# Substitutions in a minibinder against an AlpA family regulator

The starting design is a helical minibinder of 69 residues, aimed at an AlpA family transcriptional regulator from Bradyrhizobium. Every structure is modelled, and every verdict on binding is a prediction from the modelled interface, not a measurement.

Target: MSIVFLRLPAVKERTGLKETTIYKGIAERTFPPSIPLTERCVGWREDQIVAWCEAKAEGRAIRFDAPAPAKRKRLRA

Starting design: GPNLPFPIEDVFVRLFAGESEEVVREYFGTKAQAEYILRRLERMAREDPDPDIRRVVRRMRRIVRDHPQ

The predicted pose of the binder on its target:
């Protein structure tokens, strides 16, 4: 079974959440983390979005992994 | 313009979770990169008057202000 990635507009449409609510959930590990698809864009695994939606519909708590550290140009040694 | 190859949600998530402004500032190689992210966060704040967004925006404004050029 192939992995499907959703971009932010599709995630908002499927969940009904504002962008801010999504990001707060990622920080709190109550929403699926994004995955870097390219240097400039991210996506969400569809199966994780489905799992989140199912948990919410059933009133279940669900937790997700912390976001992966971003690789960025840094100034520190 | 600056090359900005990183996702805005990573910056938001770290600032929202309380990561130090010094650490987050080091993610940006230039002030222009930080300014790009600030502009996007300010757009989010205009579209969603959430106090948590406003706090994140305030923290990011300090990061831009203090960023060496």
């Amino acid at each position: 079974m192939s992995i499907v990635f959703l971009r932010l507009p599709a995630v908002k449409e499927r969940t009904g959440l504002k962008e801010t609510t999504i990001y707060k959930g990622i920080a709190e590990r109550t929403f699926p983390p994004s995955i870097p698809l390219t240097e400039r864009c991210v996506g969400w695994r569809e199966d994780q979005i489905v799992a989140w939606c199912e948990a919410k519909a059933e009133g279940r708590a669900i937790r997700f992994d912390a976001p992966a550290p971003a690789k960025r140009k840094r100034l520190r040694a | 313009g600056p090359n900005l190859p990183f996702p805005i949600e990573d910056v938001f998530v770290r600032l929202f979770a309380g990561e130090s402004e010094e650490v987050v500032r080091e993610y940006f190689g230039t002030k222009a990169q930080a300014e790009y992210i600030l502009r996007r966060l300010e757009r989010m704040a205009r579209e969603d008057p959430d106090p948590d967004i406003r706090r994140v925006v305030r923290r990011m404004r300090r990061i831009v202000r203090d960023h060496p050029q």

The binder lays helix 1 against the target helix bearing T20, Y23, K24 and A27. Binder D48, D50 and D52 form salt bridges with target K18 and K24, while binder P7 rests on target V42 in a nearby strand. Each variant is built on the running best and compared with it, and substitutions carry forward only where stated.

## Helix 1 and its neighbours

F16E in helix 1, together with V23L in helix 2, is predicted to be damaging. Binder F16 lies across target K24, A27 and E28, whereas binder V23 has no lasting contact. The variant cannot be placed with confidence, so its contacts are unknown. Exchanging a packed ring for a charge is a plausible cost, but the substitutions are not separated.

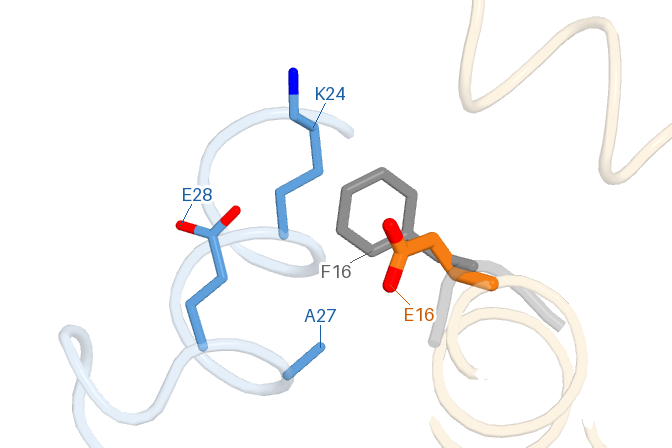
F16E beside target K24, A27 and E28, with the old side chain gray, the new one orange and target residues blue. In every panel, a dashed line is a polar contact in that particular model; the text goes by what most predictions agree on, which may be fewer bonds.

D10E, also in helix 1, is predicted to be tolerated, with no real change. The aspartate sits against target A70, and the longer glutamate only grazes it. That contact seems to matter little.

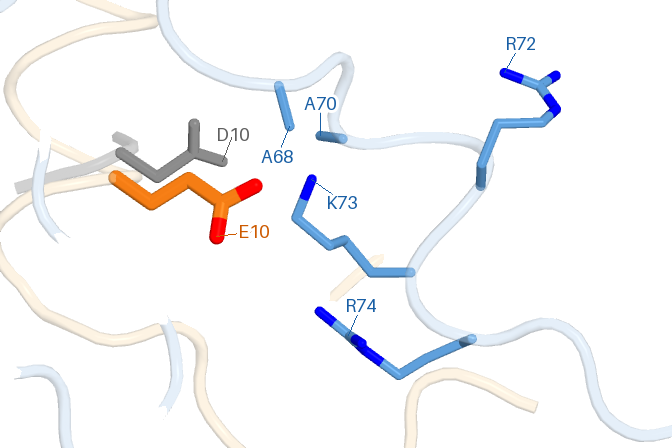
D10E with target A68, A70, R72, K73 and R74.

For F12L in helix 1, the prediction is strongly advantageous. The phenylalanine covers target T20, Y23 and K24, while leucine keeps only Y23. Binder V13 and F16 also leave target A27, but binder P7 gains target E39, R40 and C41. The smaller side chain may let the binder settle with its N-terminal loop against the target's strand region. This variant becomes the running best.

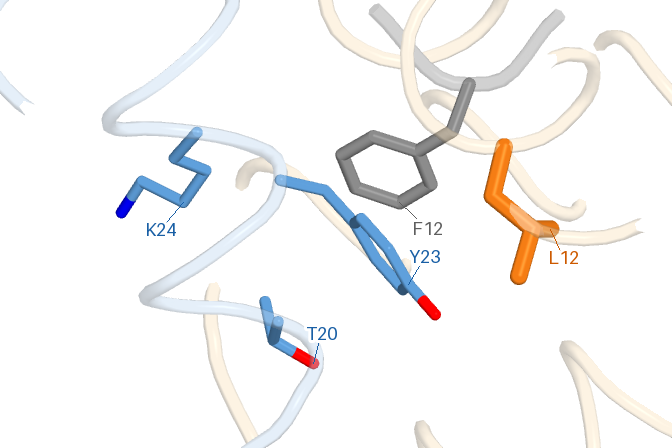
F12L with target T20, Y23 and K24.

## Helices 2 and 3 and the acidic loop

Y27L in helix 2 with A34L in helix 3 comes out as damaging in the prediction. Binder Y27 leans on target K71 in the C-terminal tail, but leucine merely brushes R72. Position 34 stays clear of the target with either residue. Lost packing on the tail may be responsible, though an effect of L34 within the binder is possible.

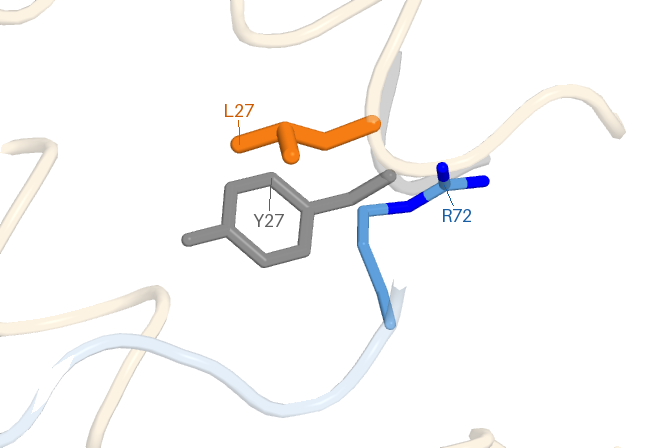
Y27L near target R72, with the old binder laid onto the new pose.

D10K in helix 1 and D48K in the loop after helix 3 are together predicted to be severely damaging. Position 10 makes only glancing contacts before and after. Binder K48 keeps the aspartate's contact with target K18 and adds a hydrogen bond to T21, while binder D50 loses its packing on target T20. Both substitutions reverse a negative charge facing a basic target, so repulsion is a reasonable inference for the pair.

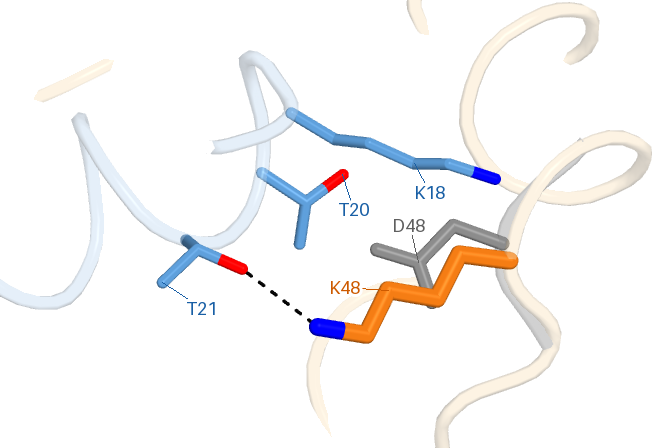
D48K with target K18, T20 and T21.

D50E, in the same loop, is predicted to be tolerated and about neutral. Glutamate gives up packing on target T20 but preserves the salt bridge to K24, and binder E47 loses a backbone hydrogen bond to target K18. Either acid apparently reaches the lysine well enough.

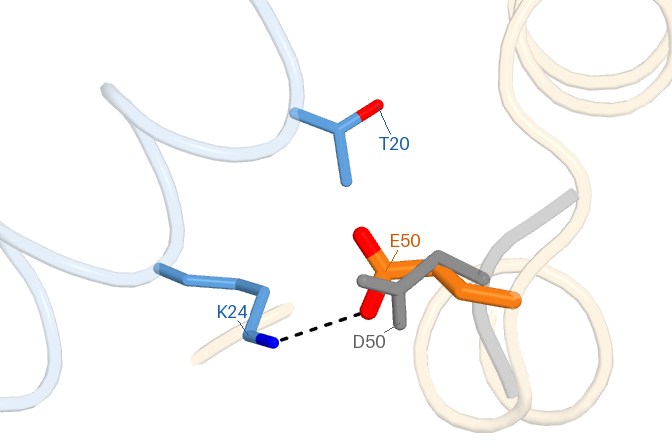
D50E with target T20 and K24.

The prediction for R40N in the binder's helix 3 is that it is tolerated, with little difference. The arginine's salt bridge to target E19 disappears, and asparagine finds no stable partner. Binder R43 now pairs with E19 instead, which may compensate.

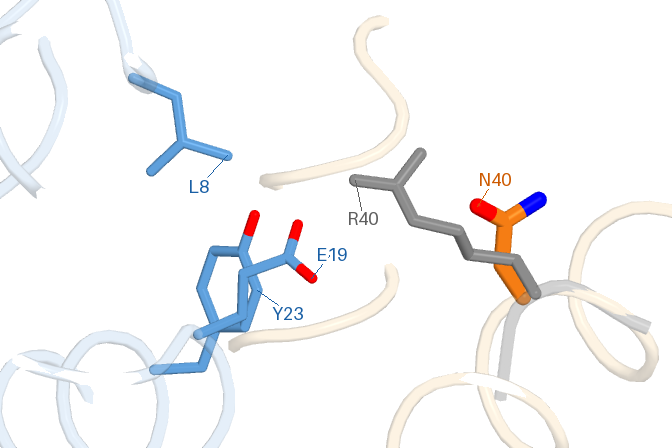
Binder R40N with target L8, E19 and Y23.

## The N-terminal loop and the ends of the helices

P7G in the N-terminal loop, combined with F16P in helix 1, is predicted to be highly damaging. Binder P7 nestles against target E39, R40, C41 and V42, and binder F16 against T20, Y23 and K24. Neither replacement holds a contact, and the binder shifts. Glycine removes a rigid packing surface and proline can disrupt a helix, so either could contribute.

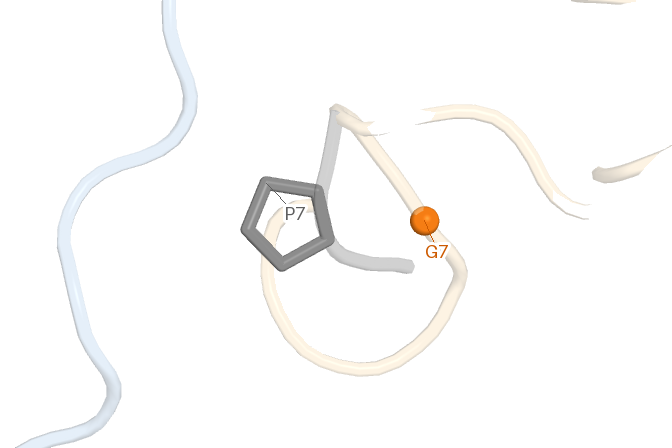
P7G, with the old binder laid onto the new pose and no target residue close enough to draw.

N3D, near the N-terminus, is predicted to be tolerated without a clear gain. The asparagine hardly reaches target R40, whereas aspartate forms a salt bridge with it. An exposed ion pair on a loop may offer little over contact with water.

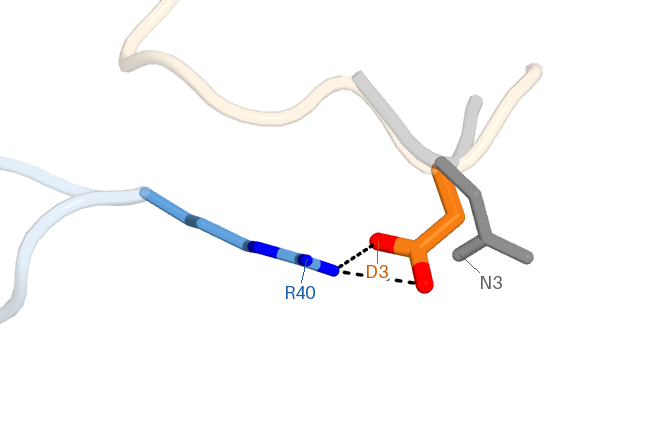
N3D with target R40.

Shortening a helix 1 side chain with R14S is also predicted to be tolerated. The arginine donates a hydrogen bond to the backbone of target A68, which serine does not replace. The bond appears dispensable.

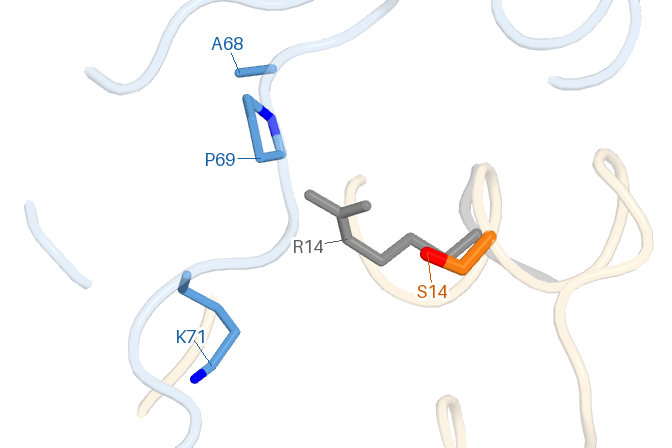
R14S with target A68, P69 and K71.

A17M, just past helix 1, and I53L in helix 4 are jointly predicted to be advantageous. Methionine retains the alanine's contact with target A27 and extends to P67. Leucine sits against target T20, which isoleucine only skims, although binder M44 loses that threonine. Both add nonpolar packing, and neither can be credited alone. The pair is carried into the new running best.

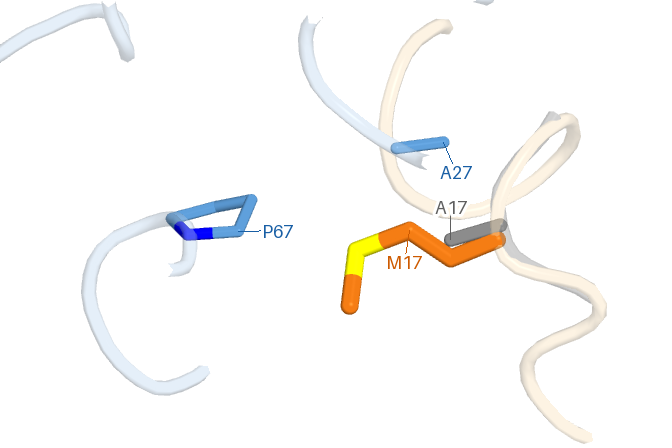
A17M with target A27 and P67.

F6M in the N-terminal loop is predicted to be advantageous. The phenylalanine makes only faint contact with target E39 and R40, while methionine lies against target L75. Hydrogen bonds also appear from binder D10 to target S34 and from binder R40 to target Y23. A flexible nonpolar chain may suit the tail's leucine better than a rigid ring. M6 joins the running best.

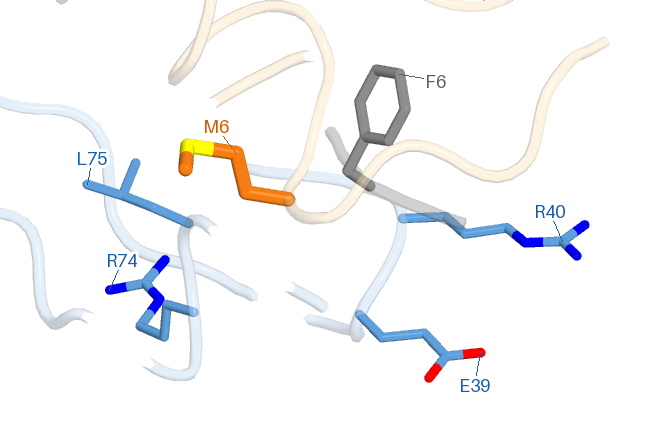
F6M with target E39, R40, R74 and L75.

## Around target Y23 and L75

L12F in helix 1 is predicted to be severely damaging. The restored ring adds target T20 and K24 to the leucine's contact with Y23, but the binder moves and its P7 leaves target E39, R40 and C41. This mirrors F12L and supports the idea that a ring here prevents the loop from seating.

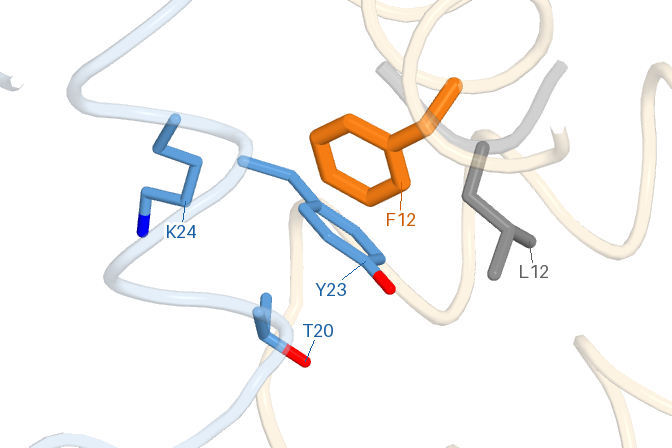
L12F with target T20, Y23 and K24.

With M6Q in the N-terminal loop, the predicted effect is strongly damaging. Glutamine abandons target L75 and only brushes A70 and K71. The pose changes, and binder P7 again loses target E39, R40 and C41. Since glutamine is close to methionine in size, its polarity is the likely problem.

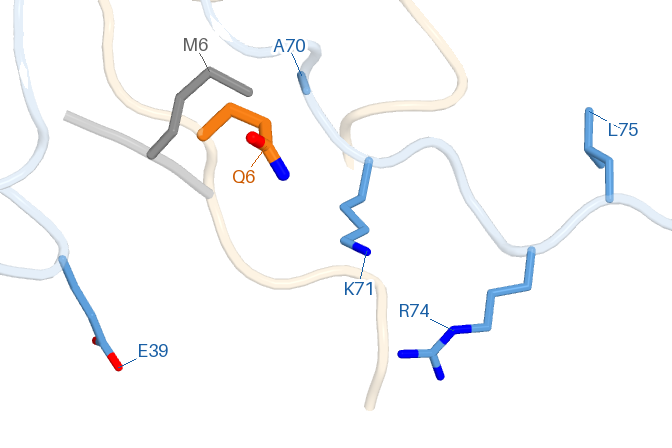
M6Q with target E39, A70, K71, R74 and L75.

Next door, P5L is predicted to be highly damaging. Proline just skirts target R74 and L75, whereas leucine packs against L75. Binder E47 loses its backbone hydrogen bond to target K18, but that also happens in the tolerated D50E. The contacts do not explain the result, although proline may help hold the loop's shape.

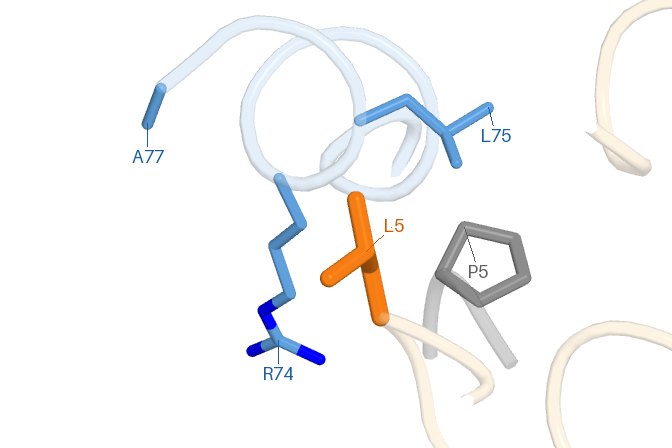
P5L with target R74, L75 and A77.

L12M in helix 1 with D48W in the acidic loop is predicted to be damaging. Methionine meets target Y23 as leucine does. Tryptophan stays against target K18 but lacks the aspartate's charge and its hydrogen bond to T20. The hydrogen bonds from binder R40 to target Y23 and binder E47 to target K18 also go. These polar losses may matter, though M12 could share the cost.

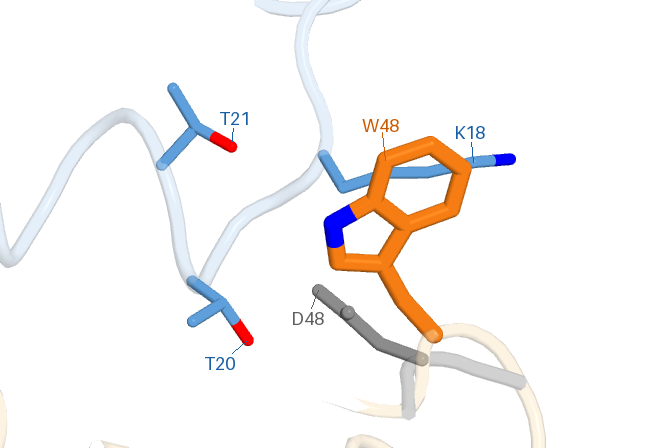
D48W with target K18, T20 and T21.

E9Y in helix 1 gives a prediction that is strongly damaging. Tyrosine touches target Y23 and V42, as glutamate does, yet the binder is displaced and its P7 loses target E39, C41 and V42. The ring may crowd the site that the loop occupies.

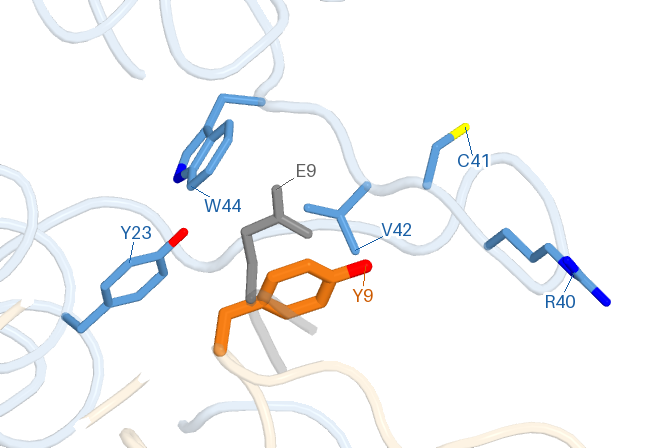
E9Y with target Y23, R40, C41, V42 and W44.

## The target's tail and K18

Y27M in helix 2 and D48Y in the acidic loop are predicted to be severely damaging together. In the running best, binder Y27 rests on target L75, while methionine only grazes A70, K71 and R74. Binder Y48 remains against target K18 without the hydrogen bond to T20, and binder D10, R40 and E47 lose hydrogen bonds too. Separate parts of the interface seem to weaken at once, so the cost cannot be apportioned.

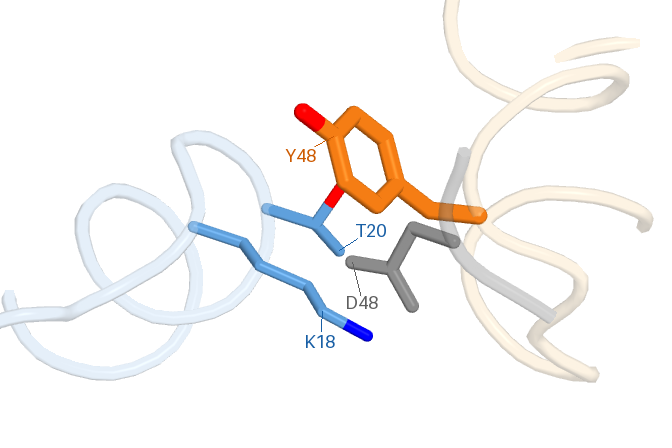
D48Y with target K18 and T20.

Y27D in helix 2, made alone, is predicted to be highly damaging. Aspartate gives up the tyrosine's packing on target L75 and scarcely meets R72. The binder repositions, and its P7 comes away from target E39, R40 and C41. Together with the leucine and methionine variants, this suggests that the tail favors a broad aromatic side chain here, even over a complementary charge.

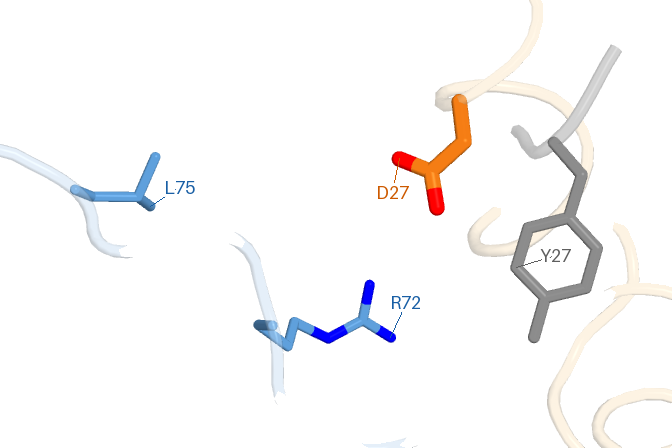
Y27D with target R72 and L75.

## What the target wants from a binder

The overall best design carries F6M, F12L, A17M and I53L. It is predicted to bind far better than the start, and its interface is modelled with confidence.

Final design: GPNLPMPIEDVLVRLFMGESEEVVREYFGTKAQAEYILRRLERMAREDPDPDLRRVVRRMRRIVRDHPQ

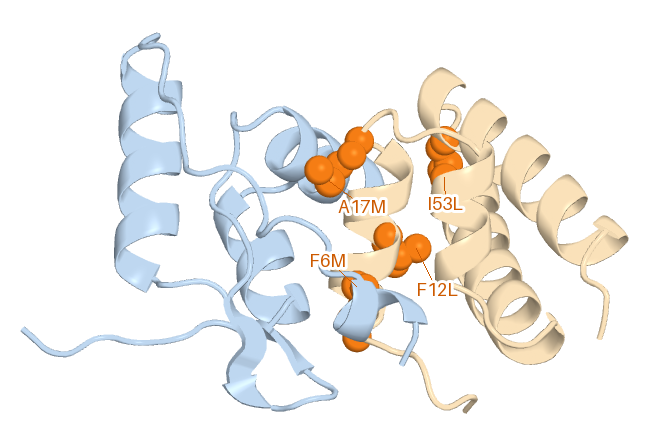
The final complex, with the target pale blue, the binder pale orange and the side chains that differ from the start as orange spheres.

The predictions favor a binder that covers the target helix around Y23 while seating P7 against target E39 through V42. That fit is best with leucine at binder position 12 and glutamate at 9, and an aromatic ring at either disturbs it. Binder V13, F16 and M44 supply nonpolar packing along the target helix, with M17 and L53 favored as a pair. On the tail, target L75 is best met by nonpolar M6 and aromatic Y27, with proline retained at binder position 5.

Acids at binder positions 48, 50 and 52 suit target K18 and K24, although every replacement of D48 comes with a second substitution and D52 is untested. Binder positions 3, 14 and 40 allow some polar variation, and 10 and 50 accept either acid.

The predictions argue against glutamine at binder position 6, aspartate at 27, lysines at 10 and 48 together, and removing both P7 and F16. Added local contact is no guarantee of a predicted gain, especially when it pulls the N-terminal loop off the target's strand region.